# Substitutions in a nanobody against a cyclophilin-like protein

The target is the cyclophilin-like domain-containing protein of *Limosilactobacillus fermentum*.

Target sequence: MKLEFNGHQYQVSLTDNATVKDIVANLPLKLTLKRYDDHEFPGELPFTPQKSEGTSTIKTGHLYYWDGWNSFVLNYKDMNIALYKVIELGVVDQPDELTRVLTEGSDTIPVTLTN

Starting nanobody, numbered sequentially along the chain: QVQLVESGGGLVQAGGSLRLSCAASGSIGKIIIMGWYRQAPGKERELVAAISYQGSTYYADSVKGRFTISRDNAKNTVYLQMNSLKPEDTAVYYCNFEVLYRDGGDRKRGDYWGKGTPVTVSS

Computed backbone of the complex, before any changes:
């Protein structure tokens, strides 16, 4: 899968789960992501994917699905979330560059996801 | 206007039991965590127990095996069953709901707190 925004492009190594399969079946996607709490960019999906086993460990440059807001999440900081889990979707090929671009960039980004 | 209302506190002898309840009034948004905190006089407020919308639970070490948190999502209500109570459990108990809501299309996260219910455990 390819992640693209504001002239930046990243290859995504996808996690093998039912949630990812549903997201891939709905590509291409255009999402508006908004910075939240200085560690992530969530954006609501236009469909509800199947749930998979989740994690409370959040890693830089990894992509997540959270059923709380039915959201695709682009993460740029390592975290542990206490009492709930999110579903890993994959990891970008250049996590440090993505972190720099997201940290220095706008609080709202239009993102395109493609095969 | 959202209000959280605690009930079930009171005076109990050591070894006894109490069940606390906390219910939300009004439109509160999507509740992601329901929690119980306590504060003894001159002490900081501490987290006692919490339950997520996914069913995961947390208990402070001091209450494990004695306290049980549960929820009724249809009633936006959280419960704390407190068994084998000790004088050290004496505190004001507060419920807290962490919620997701929308404000002008923006997604936001907020906290609501109850006014507290006193619990006194006598020796």
């Amino acid at each position: 899968m390819k992640l693209e925004f504001n002239g930046h492009q990243y290859q995504v190594s996808l996690t093998d789960n039912a949630t990812v399969k549903d997201i891939v079946a709905n590509l291409p996607l255009k999402l508006t992501l908004k910075r939240y709490d200085d560690h992530e960019f969530p954006g609501e999906l236009p469909f509800t994917p199947q749930k998979s086993e989740g994690t409370s460990t959040i890693k830089t440059g990894h992509l997540y699905y959270w059923d709380g807001w039915n959201s695709f999440v682009l993460n740029y900081k390592d975290m542990n979330i206490a009492l709930y889990k999110v579903i890993e979707l994959g990891v970008v090929d250049q996590p440090d560059e993505l972190t720099r671009v997201l940290t220095e960039g706008s609080d709202t980004i239009p993102v395109t996801l493609t095969n | 206007q959202v209000q959280l209302v605690e009930s079930g506190g009171g005076l109990v002898q050591a070894g006894g039991s109490l069940r606390l309840s906390c219910a939300a009034s009004g439109s509160i948004g999507k509740i992601i965590i329901m929690g119980w905190y306590r504060q003894a006089p001159g002490k900081e407020r501490e987290l006692v127990a919490a339950i997520s919308y996914q069913g995961s639970t947390y208990y402070a070490d001091s209450v494990k095996g004695r306290f049980t948190i549960s929820r009724d999502n249809a009633k936006n209500t959280v419960y704390l069953q407190m068994n084998s109570l000790k004088p050290e459990d004496t505190a004001v108990y507060y419920c807290n709901f962490e919620v997701l809501y929308r404000d002008g299309g923006d997604r936001k996260r907020g906290d609501y707190w109850g006014k507290g219910t006193p619990v006194t455990v006598s020796s």

All structures and binding outcomes here are computed predictions, not measurements.

## 1. S52L+D106K+R107P

Binder S52 hydrogen-bonds to the target's L83 backbone, D106 forms a salt bridge with target K34, and R107 contacts target P42 and W69. Is replacing all three bad news for binding?

Yes, predicted binding suffers badly. The candidate cannot be placed reliably on the target, so contacts offer no explanation.

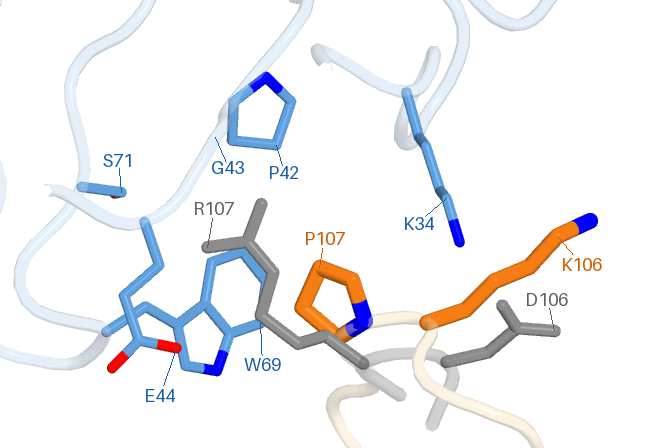
R107P and D106K near target K34, P42 and W69, with old side chains gray, new ones orange and target residues blue. Throughout, dashed lines are the polar contacts of just the one model drawn; the text counts only contacts that most of the models share.

## 2. G29F+R107P

Binder G29 has no stable contact, while R107 bonds to the target's P42 backbone and lies against its W69. What is the verdict on this pair?

Beneficial, by prediction, and the candidate becomes the parent for further substitutions. F29 and P107 both rest on target W69. Ring packing plausibly outweighs the lost bonds to the target's P42 and G68 backbones, though neither substitution can be credited alone.

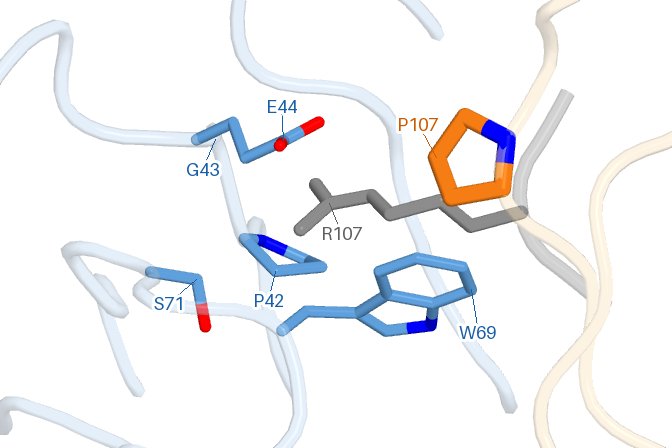
R107P beside target P42, E44 and W69.

## 3. I33D+P107W

Binder I33 sits against target L83 and Y84, and P107 against target W69. Do these substitutions improve binding, or are they a liability?

They are a large predicted liability. D33 hydrogen-bonds to target Y84 but leaves L83. W107 keeps target W69, while binder F29 and R102 lose it. Both charge on a hydrophobic patch and crowding may contribute.

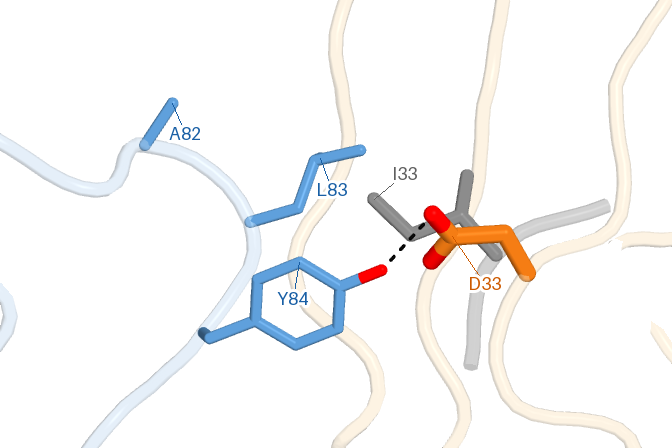
I33D beside target L83 and Y84.

## 4. S56Y+D103E+D106E

Binder S56 touches target L83, D103 has no lasting partner, and D106 pairs with target K34. Does this trio weaken the interaction?

No, the modelled interaction tightens, and all three carry forward. Y56 spans target L83 and K85, E103 stays free, and E106 retains the salt bridge. The tyrosine's wider reach is a plausible cause, but it is not tested alone.

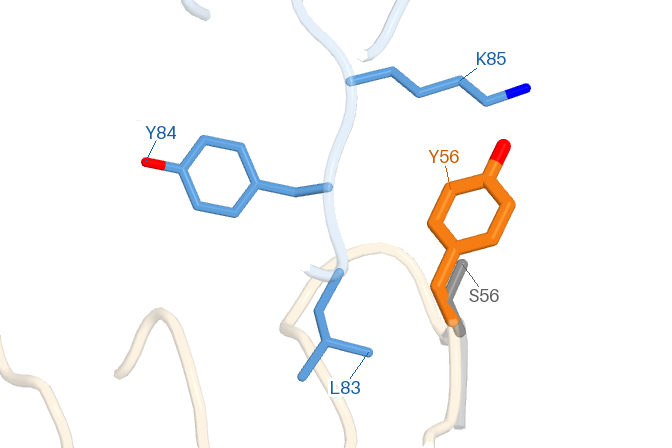
S56Y beside target L83 and K85.

## 5. Q54E+Y56N

Binder Q54 hydrogen-bonds to the target's D67 and K85 backbone, and Y56 covers target L83 and K85. Is this pair bad news for binding?

Yes, computed binding falls sharply. E54 puts negative charge near target D67, N56 only grazes its partners, and binder S52 loses target L83. Repulsion and lost packing probably combine.

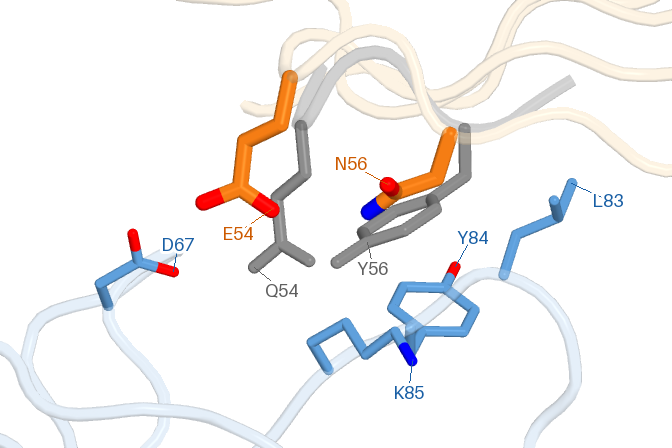
Q54E and Y56N near target D67, L83 and K85.

## 6. Y53S+P107R

Binder Y53 hydrogen-bonds to target W66 and D67 and leans on target Y84, while P107 meets target W69. What is the verdict here?

Strongly detrimental in the prediction. R107 gains a salt bridge with target E44, but S53 merely brushes target Y84. The new charge pair apparently cannot make up for the tyrosine's ring and hydrogen bonds.

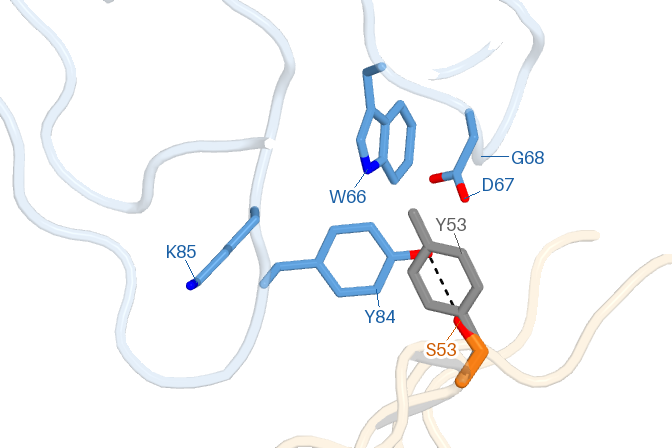
Y53S beside target W66, D67 and Y84.

## 7. L100I+Y101F

Binder L100 nestles against target W66, G68 and W69, and Y101 skims that same W69. Does this pair help binding, or is it a liability?

It is a predicted liability. I100 loses target G68, although binder K30 and Y53 pick it up, and F101 has no stable contact. Isoleucine's earlier branching may fit less well, but the missing hydroxyl could also matter.

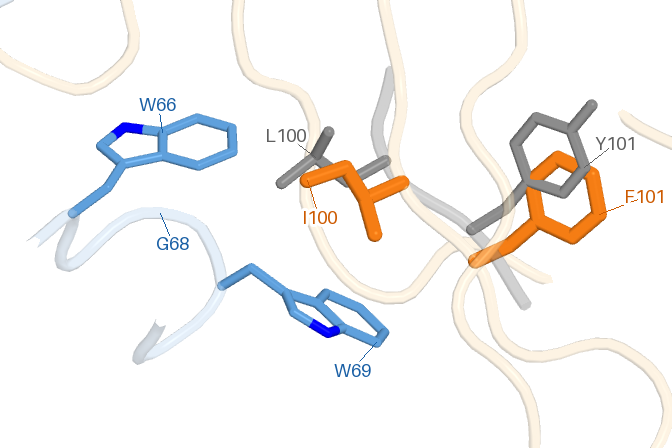
L100I and Y101F near target W66, G68 and W69.

## 8. I32W+A50Q

Binder I32 rests on target W66 and Y84, and A50 scarcely reaches target L83. Does enlarging both weaken the interaction?

Yes, the predicted interaction is much weaker. W32 adds target D67 and G68, and Q50 meets target L83. However, binder S52 loses target L83 and F29 loses target W69, suggesting that the bulk displaces established contacts.

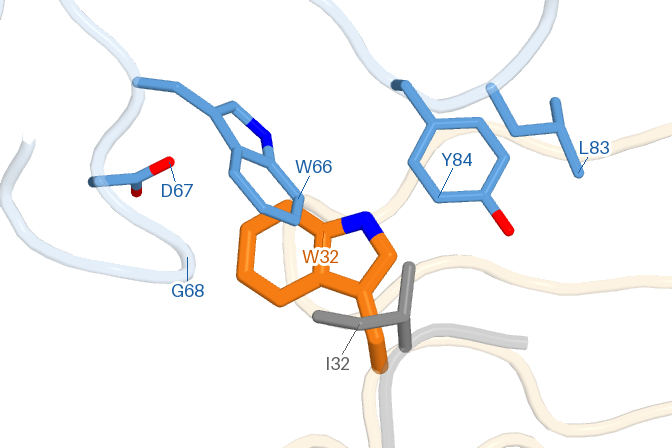
I32W among target W66, D67, G68 and Y84.

## 9. Y53R+R102G+E106S

Binder Y53 bonds to target W66 and D67, while R102 and E106 form salt bridges with target E44 and K34, respectively. Do these substitutions spell trouble for binding?

Yes, binding is expected to suffer greatly. No dependable arrangement of the complex emerges. Removing several polar anchors together is a possible reason, but their shares cannot be separated.

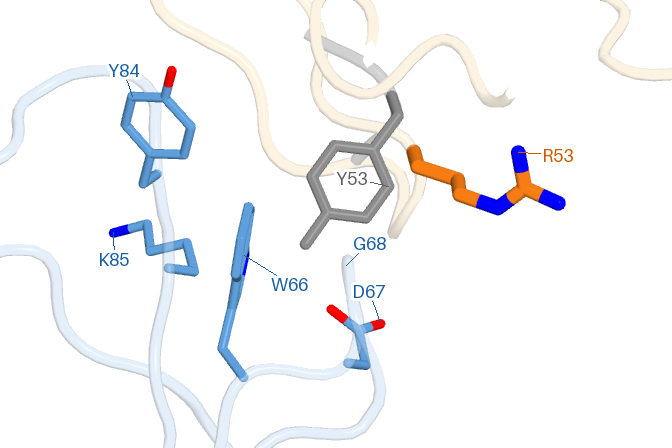
Y53R near target W66, D67 and Y84.

## 10. Q54Y+Y56V+Y101N

Binder Q54 contacts target D67, Y84 and K85, Y56 covers target L83 and K85, and Y101 grazes target W69. What is the verdict on this trio?

Highly detrimental, as modelled. Y54 takes over the hydrogen bonds to target W66 and D67 from binder Y53. V56 loses target K85, and N101 remains marginal. The new tyrosine seems to compete with its neighbour, while valine covers less surface.

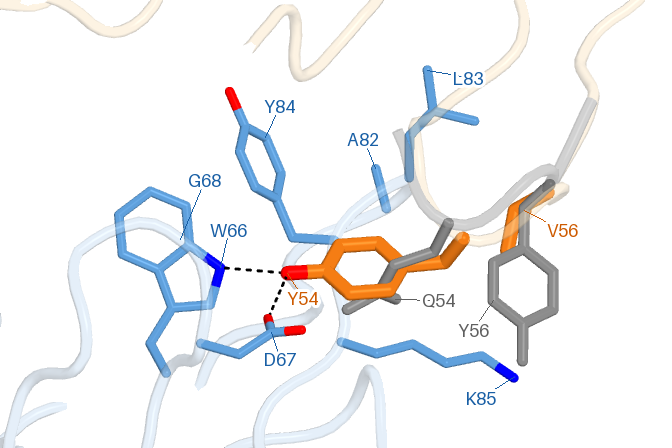
Q54Y and Y56V near target W66, D67, L83 and K85.

## 11. F29L+S52Y+Q54Y

Binder F29 lies on target W69, S52 bonds to the target's L83 backbone, and Q54 bonds to target D67 and K85. Is this set an improvement or a liability?

It is a severe predicted liability. There is no trustworthy pose from which to read contacts, though two added tyrosines might overcrowd the binder's CDR2 loop.

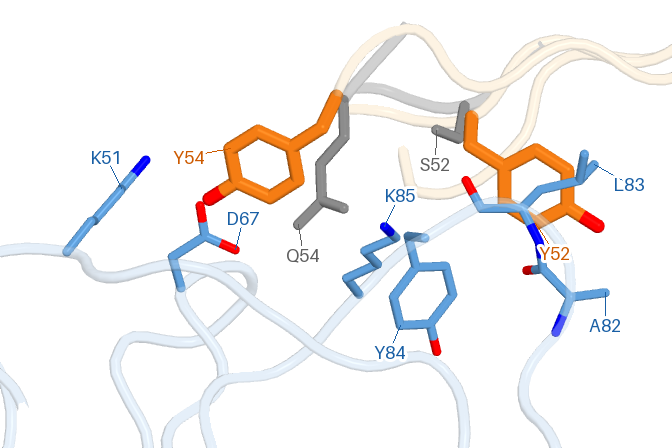
Q54Y and S52Y, laid onto the parent's pose, near target D67, L83 and K85.

## 12. Y58K+Y101W

Binder Y58 only brushes target L83, as Y101 does target W69. Does replacing them weaken the interaction?

No, the computed interaction tightens, and this candidate becomes the parent. K58 and W101 touch the same partners just as lightly, so the contacts do not explain the gain.

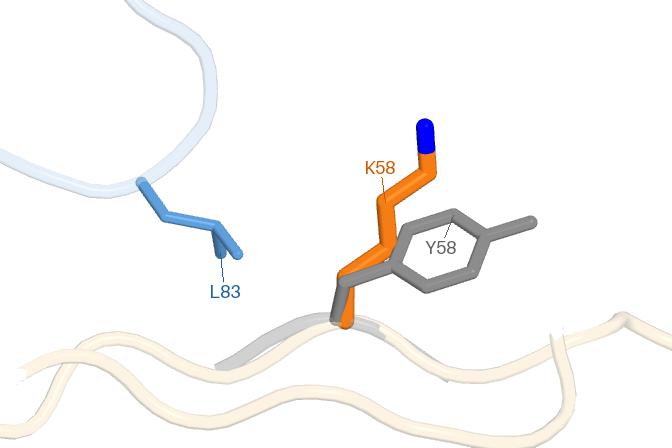
Y58K beside target L83.

## 13. K30Y+Y56M

Binder K30 hydrogen-bonds to the target's D67 backbone, and Y56 lies across target L83 and K85. Is this pair bad news for binding?

Yes, predicted binding drops steeply. M56 keeps both partners and adds target Y84, but Y30 gives up the bond and hardly reaches target G68. Losing lysine beside an acidic target residue may be costly, as may losing the ring at binder position 56.

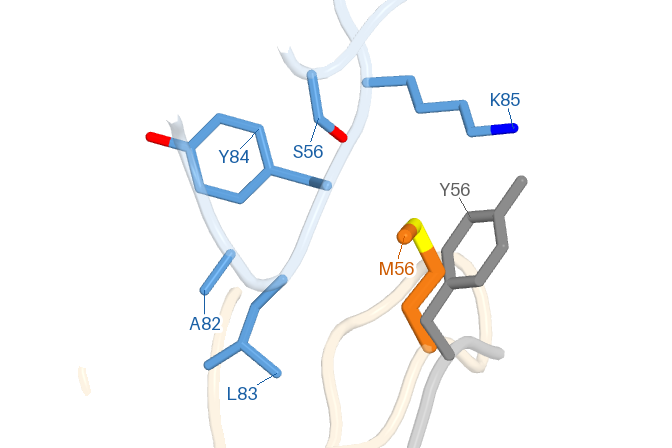
Y56M beside target L83, Y84 and K85.

## 14. I33F+E106K

In this parent, I33 contacts target L83, and E106 only skims target K34. What is the verdict on changing both?

Detrimental, by prediction. F33 still meets target L83, and K106 has no steady partner. Binder Q54 and R109 even gain hydrogen bonds, so the contacts leave the decline unexplained. Extra bulk or positive charge near target K34 might contribute.

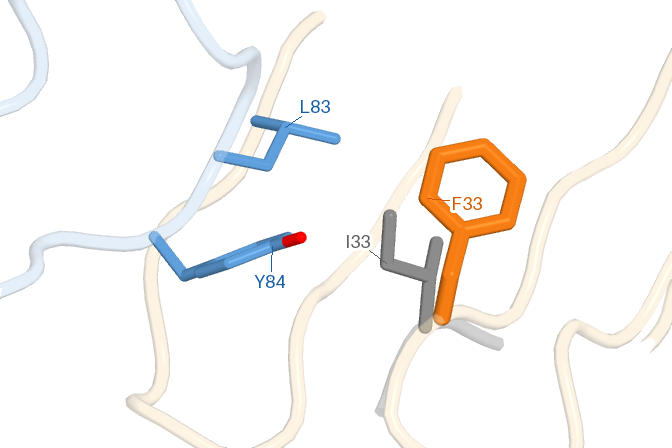
I33F beside target L83 and Y84.

## 15. L100I+R102V+P107L

Binder L100, R102 and P107 all press against target W69, and R102 also pairs with target E44. Does this trio improve binding, or is it a liability?

It is a major liability in the model. L107 holds target W69, but I100 keeps only target W66, and V102 makes no lasting contact. Binder F29 also leaves target W69. The broken salt bridge and thinner packing around that tryptophan are likely causes.

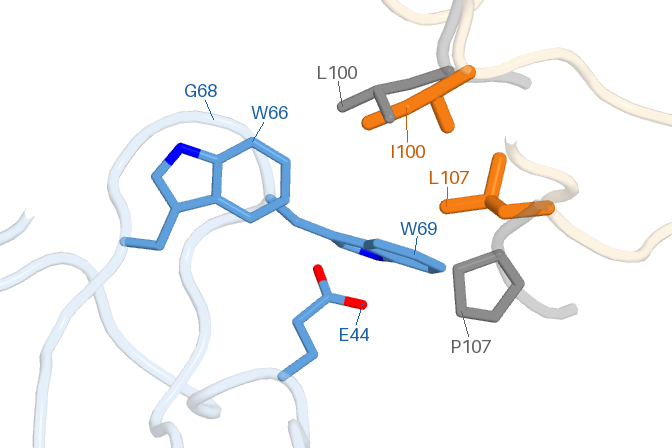
L100I and P107L near target E44, W66 and W69.

## 16. I32Y+A50G+Y56F

Binder I32 meets target W66 and Y84, A50 grazes target L83, and Y56 covers target L83 and K85. Do these substitutions weaken the interaction?

Yes, the modelled interaction weakens greatly. Y32 gains hydrogen bonds to target W66 and D67, and G50 stays marginal. However, binder F56 and S52 lose target L83, and binder K30 loses its backbone bond. As with I32W, a large ring may unsettle neighbouring contacts.

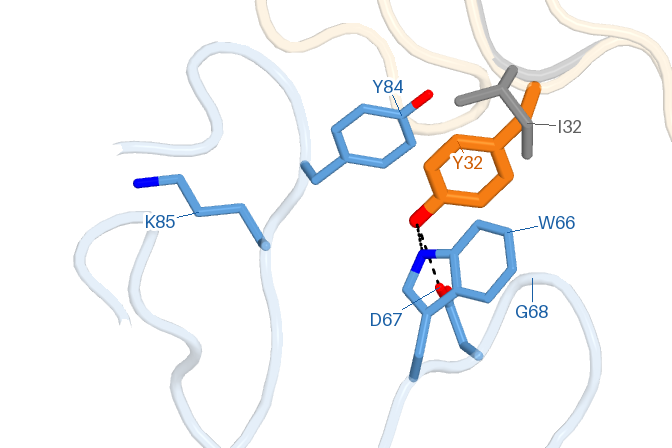
I32Y among target W66, D67, G68 and Y84.

## The resulting design

Candidate 12 is the best overall and is predicted to bind far better than the start. It carries G29F+S56Y+Y58K+Y101W+D103E+D106E+R107P.

Final sequence: QVQLVESGGGLVQAGGSLRLSCAASGSIFKIIIMGWYRQAPGKERELVAAISYQGYTKYADSVKGRFTISRDNAKNTVYLQMNSLKPEDTAVYYCNFEVLWREGGEPKRGDYWGKGTPVTVSS

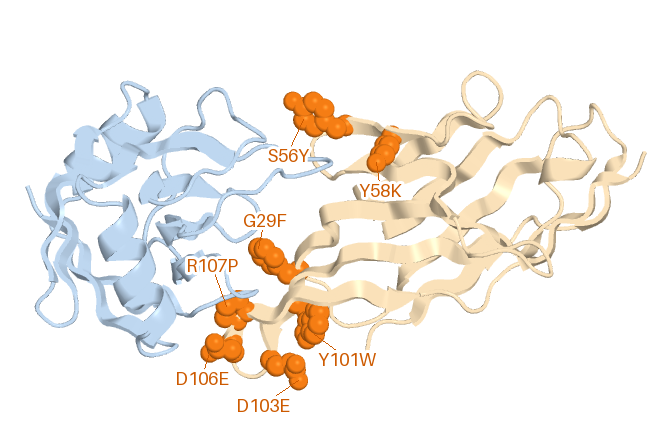
The whole final complex, with the target pale blue, the binder pale orange and side chains that differ from the start as orange spheres.

## What this target wants

Because substitutions come in groups, preferences at single positions are inferences. Around target W66 and W69, the predictions favor hydrophobic packing from the binder's aromatic F29, aliphatic I32 and L100, and compact P107. Along target L83 to K85, they favor binder I33 and Y56 for packing, with small S52 and neutral Q54 bonding to the backbone.

The favored designs also keep their polar anchors: Y53 with target W66 and D67, K30 with the target's D67 backbone, R102 with target E44, and R109 with target Y84.

The predictions disfavor candidates with acidic residues at binder positions 33 or 54, large rings at 32 or 54, bulk at 52, or replacements for K30, Y53, L100 or R102. New contacts are no assurance of better predicted binding when they displace established ones.